Side-chain edits in a nanobody directed at a trigger factor C-terminal domain

The site on this target, a trigger factor C-terminal domain-containing protein from Candidatus Nomurabacteria, mixes nonpolar side chains with charged ones across helices and loops. A binder has to cover the nonpolar surface without stranding nearby charges, which are costly to remove from water. All structures and binding effects described here are computed, and none is measured.

Target sequence: MIAELLNINLVEELGLNSLPPEKKEALINQMSEVVENRINLEVLSILTEEEKKELDKVLNSDGDMVQFLKNKIPNFEFLVAEVIANFKKEILEMQLLTATA

Starting nanobody sequence: QVQLVETGGGLVQAGGSLRLSCAASGNISSFNVVGWYRQAPGKQRELVAAIVSGDILLYADSVQGRFTISRDNAKNAVYLQMNSLTPEDTAVYFCNAILFSRRRYRTAAEYWGQGTQVTVSS

Structure prediction before any mutation:
């Protein structure tokens, strides 16, 4: 998972530590998948068509995708953190709406 | 443009604490990233801590649990609380702010302070 490779603790950032154990793992997996997909969409919006072809070669050869992205996208770590920050704002807004409903 | 001025550096014994401050002349809440870097003699400058989008905190592995980054938007300031210092933390510490281009993360305006020396004696 890209966030874990960058030392970002999604469980803490998303406020999941207080959840019941039986639902915690499933929710963590679902939210991690959403975050990963959003990171992938941001990457595809930034890479040129030629860089996307290079990425395909890296993925087909089982190369280091994270290192490739760090080389091609300046401040890649901050891009990932910003995706997570935006996702947190969405979750917080959902929690506020359910609390006032 | 934006000017950043660090204060709070100095000499401290191992196990001690320091708090660094970074005063900004502009509105720091408008930046995508604000943070602290450090450079020890003969080493490359490295990220110590950052606040991304005013929310996500990033820390270097070597400082996790010992350092805390924070900011005060009303005072236009960023802080680094450094606890349990060791001689390996000896470096010049730089305040940094980054504003990304709207189109892509490929271009950014980066602003740097002049740095403040932190020296941790054994």
């Amino acid at each position: 998972m890209i966030a874990e490779l960058l030392n970002i603790n999604l469980v803490e950032e998303l406020g999941l530590n207080s959840l019941p154990p039986e639902k915690k793992e499933a929710l963590i997996n679902q939210m991690s998948e959403v975050v990963e997909n959003r990171i992938n969409l941001e990457v595809l919006s930034i890479l040129t068509e030629e860089e996307k072809k290079e990425l395909d070669k890296v993925l087909n050869s089982d190369g280091d995708m994270v290192q490739f992205l760090k080389n091609k996208i300046p401040n890649f770590e901050f891009l990932v953190a910003e995706v997570i920050a935006n996702f947190k704002k969405e979750i917080l807004e959902m929690q506020l709406l359910t609390a006032t409903a | 443009q934006v000017q950043l001025v660090e204060t709070g550096g100095g000499l401290v014994q191992a196990g001690g604490s320091l708090r660094l401050s970074c005063a900004a002349s502009g509105n720091i809440s408008s930046f995508n990233v604000v943070g602290w870097y450090r450079q020890a003699p003969g080493k490359q400058r490295e990220l110590v801590a950052a606040i991304v989008s005013g929310d996500i905190l990033l820390y270097a592995d070597s400082v996790q649990g010992r350092f805390t980054i924070s900011r005060d938007n009303a005072k236009n300031a960023v802080y680094l609380q450094m606890n349990s210092l060791t001689p390996e933390d000896t470096a010049v510490y730089f305040c940094n702010a980054i504003l990304f281009s709207r189109r892509r993360y490929r271009t950014a305006a980066e602003y740097w302070g002049q740095g403040t020396q932190v020296t941790v004696s054994s």

Numbering is sequential along each chain rather than by an antibody scheme. Residues belong to the binder unless marked as the target's. Each design edits the reference, the best design so far, which is initially the starting nanobody.

Design 1 is D55Y+F100N+Y105F. In CDR2, D55 forms a salt bridge with target K88; in CDR3, F100 rests against target N75 and F78, while Y105 touches target L79 and hydrogen-bonds to target E82. The predicted annotation is affinity-reducing. No reliable pose emerges. A charge, an aromatic ring and a hydroxyl disappear together, so their costs cannot be separated.

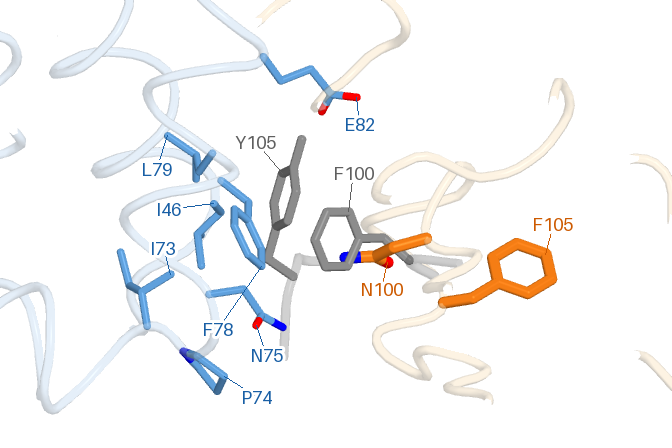
Y105F and F100N are overlaid on the reference pose near target N75, F78, L79 and E82, with old side chains gray, new ones orange and target residues blue. These views use one predicted model apiece and draw its polar contacts as dashes; the text counts only contacts that most of the models share.

Design 2 is N32D+S53R+D55Q+L58F. N32 in CDR1 and S53 in CDR2 hydrogen-bond to target E82, D55 pairs with target K88, and L58 in CDR2 contacts target I8, F78 and A81. The variant is predicted to behave as a compromised binder. Its placement is uncertain, leaving the lost charge pair and added bulk as possible causes.

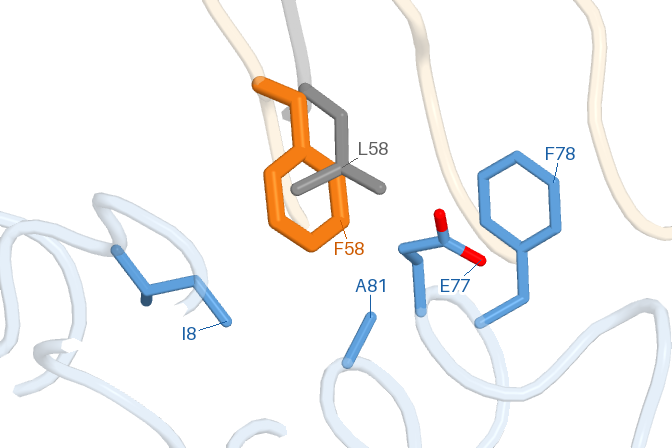
L58F is shown with target I8, E77, F78 and A81.

Design 3 is S53L+L58S+I98V+Y105R. S53 and Y105 bond to target E82, while L58 and the CDR3 residue I98 lie against target F78. Under these edits, predicted affinity moves downward. The complex is not dependably modelled, but shortening the side chains at 58 and 98 plausibly uncovers the target's aromatic ring.

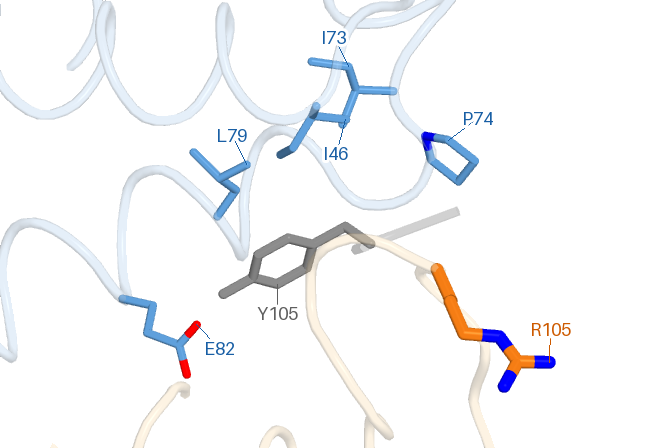
Y105R is overlaid on the reference pose near target I46, L79 and E82.

Design 4 is F100R+R104N, both in CDR3. F100 covers target N75 and F78, and R104 has no stable partner. The computed annotation is affinity-enhancing, and this design becomes the reference. R100 forms a salt bridge with target E82, which loses its hydrogen bonds to N32 and S53. N104 makes no steady contact, but Y105 now reaches target I46, I73 and the P74 backbone. The gain could reflect either the charge pair or a better-seated loop.

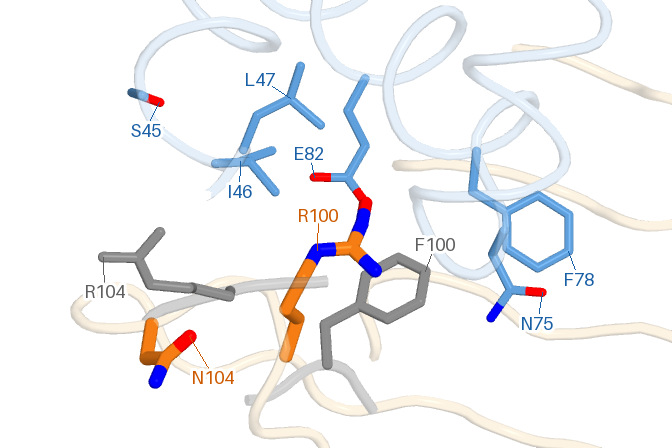
F100R and R104N are shown with target I46, N75, F78 and E82.

Design 5 is L58M+R100L+S101D. L58 touches target I8, E77 and F78, R100 pairs with target E82, and S101 has no lasting contact. The variant is predicted to behave as a greatly improved binder and replaces the reference. M58 keeps the same neighbors, L100 lies against target N75 and F78, and D101 remains unpartnered. S53 regains target E82, I56 contacts target I84, and the L57 backbone bonds to target E13. The salt bridge from position 100 is therefore dispensable. Leucine's cover of the target ring and methionine's flexibility may both help, though neither is isolated.

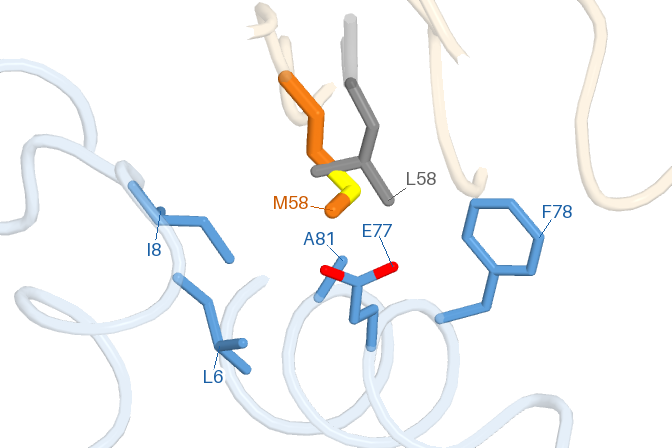
L58M is shown with target L6, I8, E77, F78 and A81.

Design 6 is V33P+D55E+I56P+L57W. V33 in CDR1 touches target F78. In CDR2, D55 pairs with target K88, I56 contacts target E13, A81, I84 and A85, and the L57 backbone bonds to target E13. Under these edits, modelled affinity moves sharply downward. P33 keeps its contact, but E55 meets target A85, P56 only grazes target K88, and W57 takes over target A81 and I84. Proline restricts the backbone and has no amide hydrogen, so distortion of CDR2 is a likely contributor.

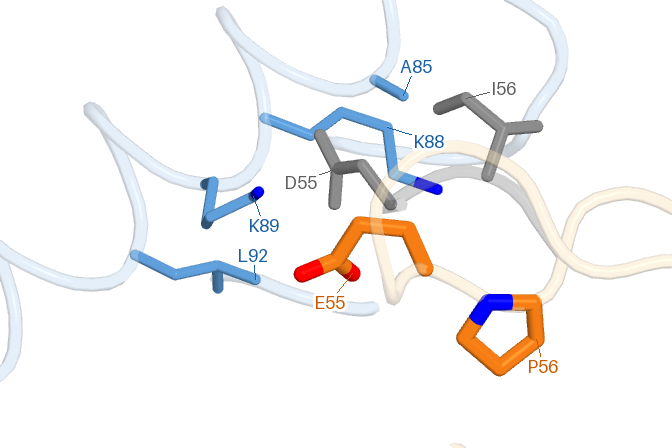
I56P and D55E are shown near target A85, K88, K89 and L92, with the reference overlaid on the new pose.

Design 7 is V52I+S53F, both in CDR2. V52 sits against target F78, A81 and E82, and S53 hydrogen-bonds to that glutamate. The predicted annotation is affinity-reducing. I52 retains only target F78 and A81, while F53 leans on target E82 without bonding to it. Either crowding at 52 or the missing hydrogen bond in this setting could be responsible.

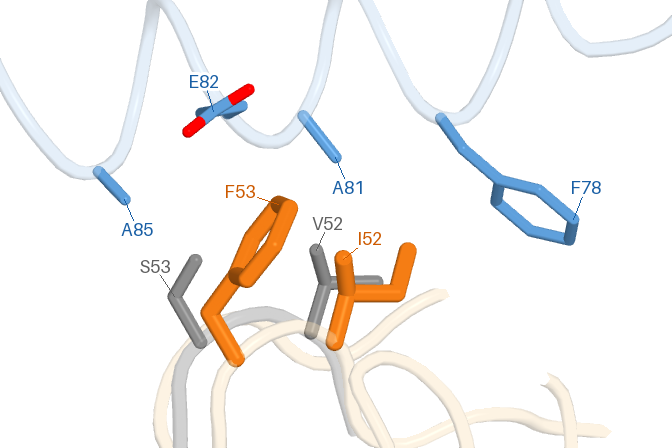
V52I and S53F are shown with target F78, A81, E82 and A85.

Design 8 is V33I+A50Y+S53R+Y105W. V33 touches target F78, A50 has no steady partner, and S53 bonds to target E82. Y105 now makes backbone hydrogen bonds with target N75, lies along target F78 and L79, and also bonds to target E82. The variant is predicted to behave as a severely compromised binder. It adopts a different pose, with Y50 bonding to target R38, R53 pairing with target E33, and W105 among target V43, L44, L55 and L59. Every edit adds volume, which suggests that the original site cannot accommodate them all.

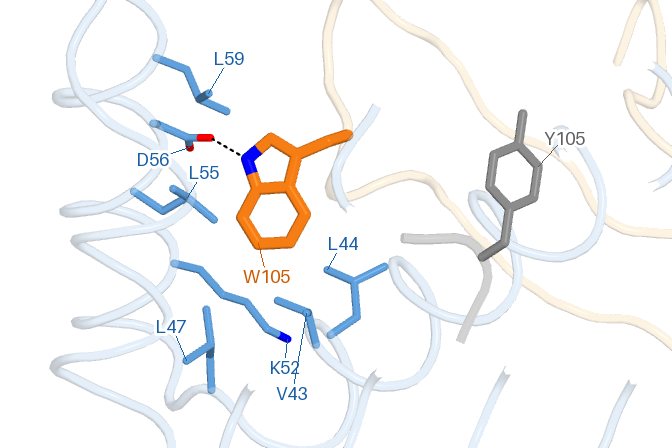
Y105W is shown near target V43, L44, L55, D56 and L59, with the reference overlaid on the new pose.

Design 9 is N32S+L100Y. N32 hydrogen-bonds to target E82, and L100 covers target N75 and F78. Under these edits, expected affinity moves steeply downward. S32 has no stable contact, while Y100 keeps leucine's neighbors and extends to target E82. V52 and S53 lose that glutamate and I98 loses target F78, suggesting that the larger ring may displace nearby side chains.

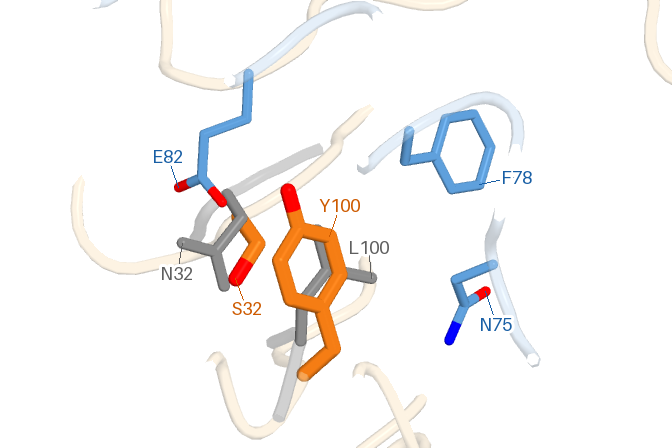
L100Y and N32S are shown with target N75, F78 and E82.

Design 10 is N32I+V52E+I98D+Y105E. N32 and Y105 bond to target E82, and V52, I98 and Y105 border target F78. The computed annotation is strongly affinity-reducing. No credible pose is found. Carboxylates placed around a nonpolar ring and beside a glutamate probably pay for both burial and repulsion.

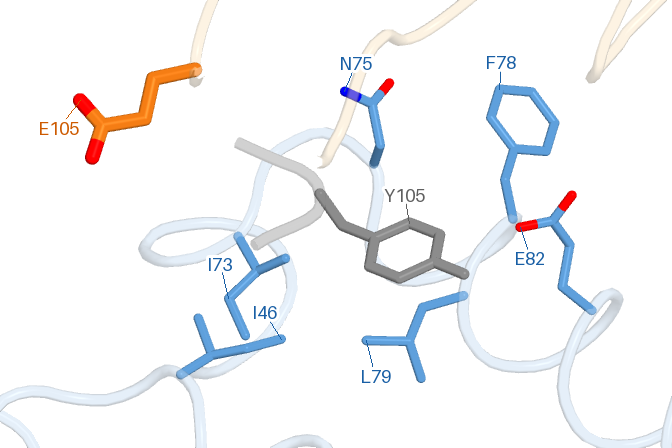
Y105E is overlaid on the reference pose near target N75, F78, L79 and E82.

Design 11 is V52I+M58L+I98Q+N104R. V52, M58 and I98 all contact target F78, and N104 now touches target I46. The variant is predicted to behave as a much weaker binder, and its position on the target is unresolved. Reshaping several neighbors of the target ring, and making one polar, may spoil the fit.

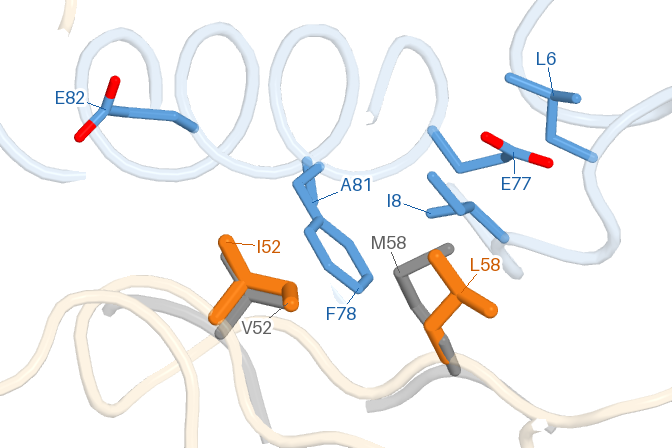
M58L and V52I are shown with target I8, E77, F78, A81 and E82.

Design 12 is V52G+L57S+N104K+R106Y. V52 contacts target F78, A81 and E82, the L57 backbone bonds to target E13, and N104 touches target I46. R106 in CDR3 pairs with target E51 and bonds to the backbone of target I46 and K72. Under these edits, predicted affinity moves far downward. No trustworthy pose results. Glycine would leave a gap at 52, and tyrosine cannot reproduce arginine's charge or its several hydrogen-bond donors.

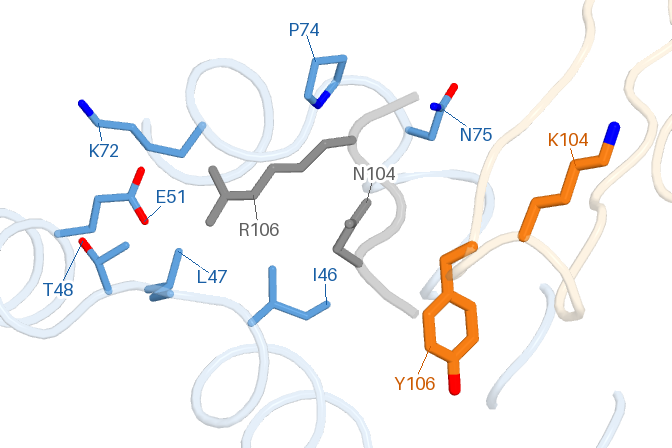
R106Y and N104K are overlaid on the reference pose near target I46, E51, K72 and P74.

Design 13 is N32D+V33T+S53F+Y59F. N32 and S53 bond to target E82, V33 touches target F78, and Y59 in CDR2 only brushes target N7. The predicted annotation is affinity-enhancing, and this design becomes the reference. D32 has no steady partner, T33 keeps target F78, and F53 lies against target A81 and E82. F59 makes backbone hydrogen bonds with target N7, which framework residue L47 and M58 also meet, while I56 reaches target I8. Closer seating against this target loop may outweigh the lost bonds. S53F also occurs in design 7, so its effect there may be masked by V52I or depend on context.

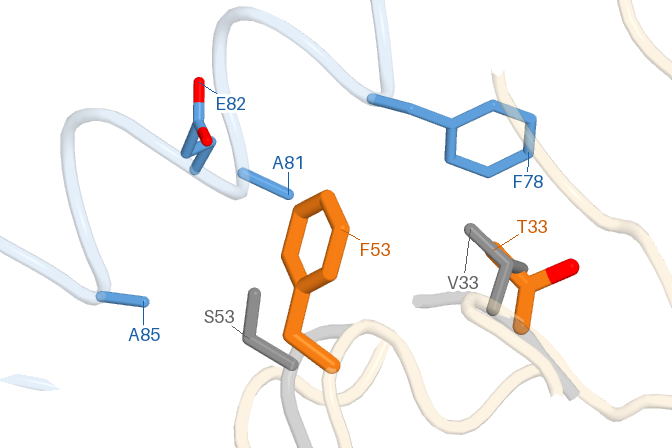
S53F and V33T are shown with target F78, A81, E82 and A85.

Design 14 is V52F+I56K+F59N+N104L. V52 contacts target F78 and A81, I56 spans target I8, E13, A81, I84 and A85, F59 bonds to target N7, and N104 touches target I46. The variant is expected to behave as a badly compromised binder. It has no well-defined pose. A bulky ring at 52 and a charge in the largely nonpolar surroundings of 56 are plausible causes.

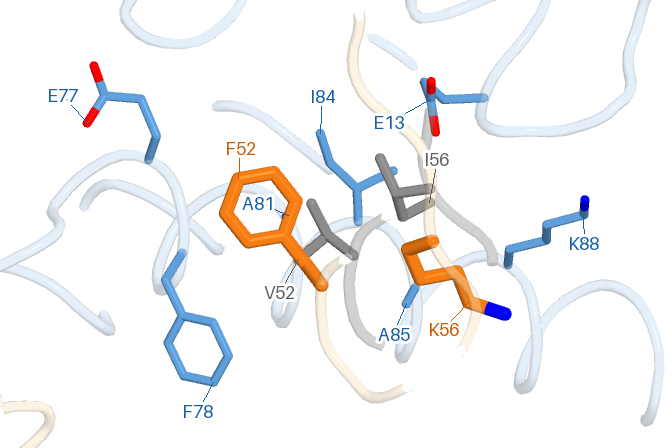
I56K and V52F are shown with target E13, F78, A81, I84 and A85.

Design 15 is V52L+Y105F. V52 rests against target F78 and A81, while Y105 lies along target N75, F78 and L79 and bonds to target E82. Under these edits, computed affinity moves sharply downward. L52 keeps valine's neighbors, and F105 keeps tyrosine's contacts except the hydrogen bond to target E82. L47 loses target N7, and I56 loses target I8 and A81. The missing hydroxyl may matter, as may leucine nudging CDR2 out of place.

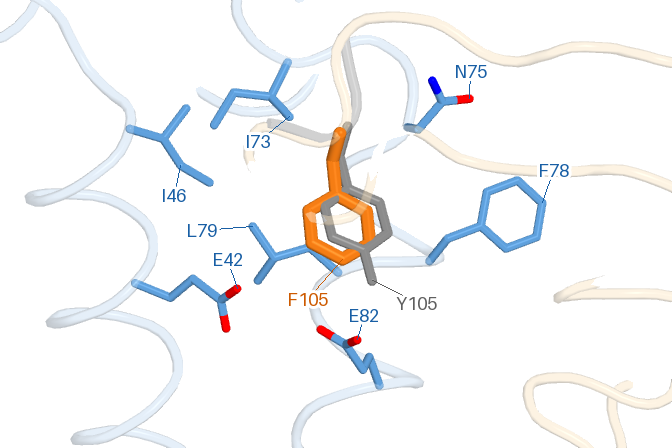
Y105F is shown with target N75, F78, L79 and E82.

Design 16 is F53S+M58L+F59Y, which restores starting residues. F53 contacts target A81 and E82, M58 touches target N7, I8, E77 and F78, and the F59 backbone bonds to target N7. The predicted annotation is strongly affinity-reducing. S53 recovers its hydrogen bond to target E82, but L58 trades target N7 for A81, and Y59 scarcely reaches target N7. L47 and I56 also withdraw from that loop, and D32 sits close to the like charge of target E82. Both the looser loop contact and the repulsion probably contribute.

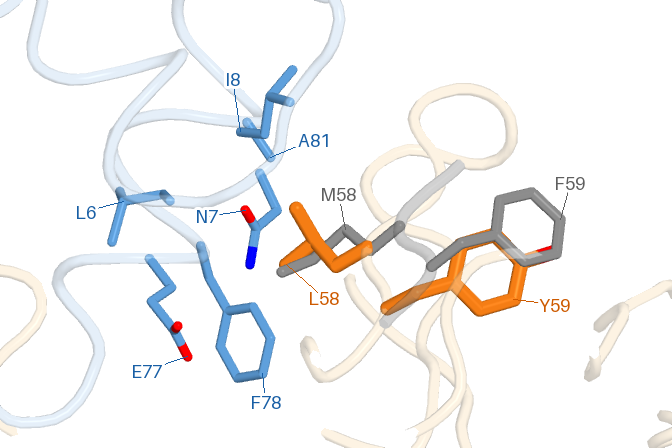
M58L and F59Y are shown with target N7, I8, E77, F78 and A81.

Design 13 is the best overall, carrying N32D+V33T+S53F+L58M+Y59F+F100L+S101D+R104N. Its interface is modelled with confidence, and its predicted binding is far better than that of the starting nanobody.

Final nanobody sequence: QVQLVETGGGLVQAGGSLRLSCAASGNISSFDTVGWYRQAPGKQRELVAAIVFGDILMFADSVQGRFTISRDNAKNAVYLQMNSLTPEDTAVYFCNAILLDRRNYRTAAEYWGQGTQVTVSS

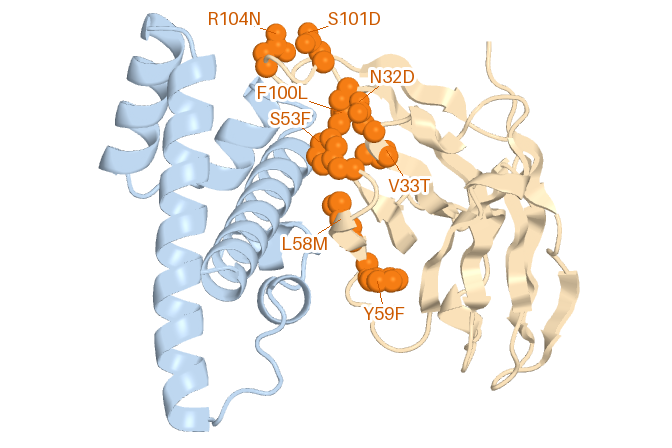
The whole final complex is shown with the target pale blue, the binder pale orange and side chains that differ from the start as orange spheres.

The predictions favor close, mostly aliphatic cover of target F78 by V52, M58, I98 and L100, with a small residue at 33, and isoleucine at 56 against target A81, I84 and A85. They favor F53, M58 and F59 as a set, together with backbone bonds from 57 and 59 to target E13 and N7. Position 105 is best served by tyrosine, whose ring lies along the target helix while its hydroxyl meets target E82. The target's charges find opposite partners: K88 with D55, E82 with R102, and E51 with R106.

Because the edits come in groups, these preferences are inferences. Every design that replaces V52, D55, I56, I98 or Y105 has lower predicted affinity. The predictions also argue against prolines in CDR2, acidic side chains around target F78, and adding bulk at several interface positions at once.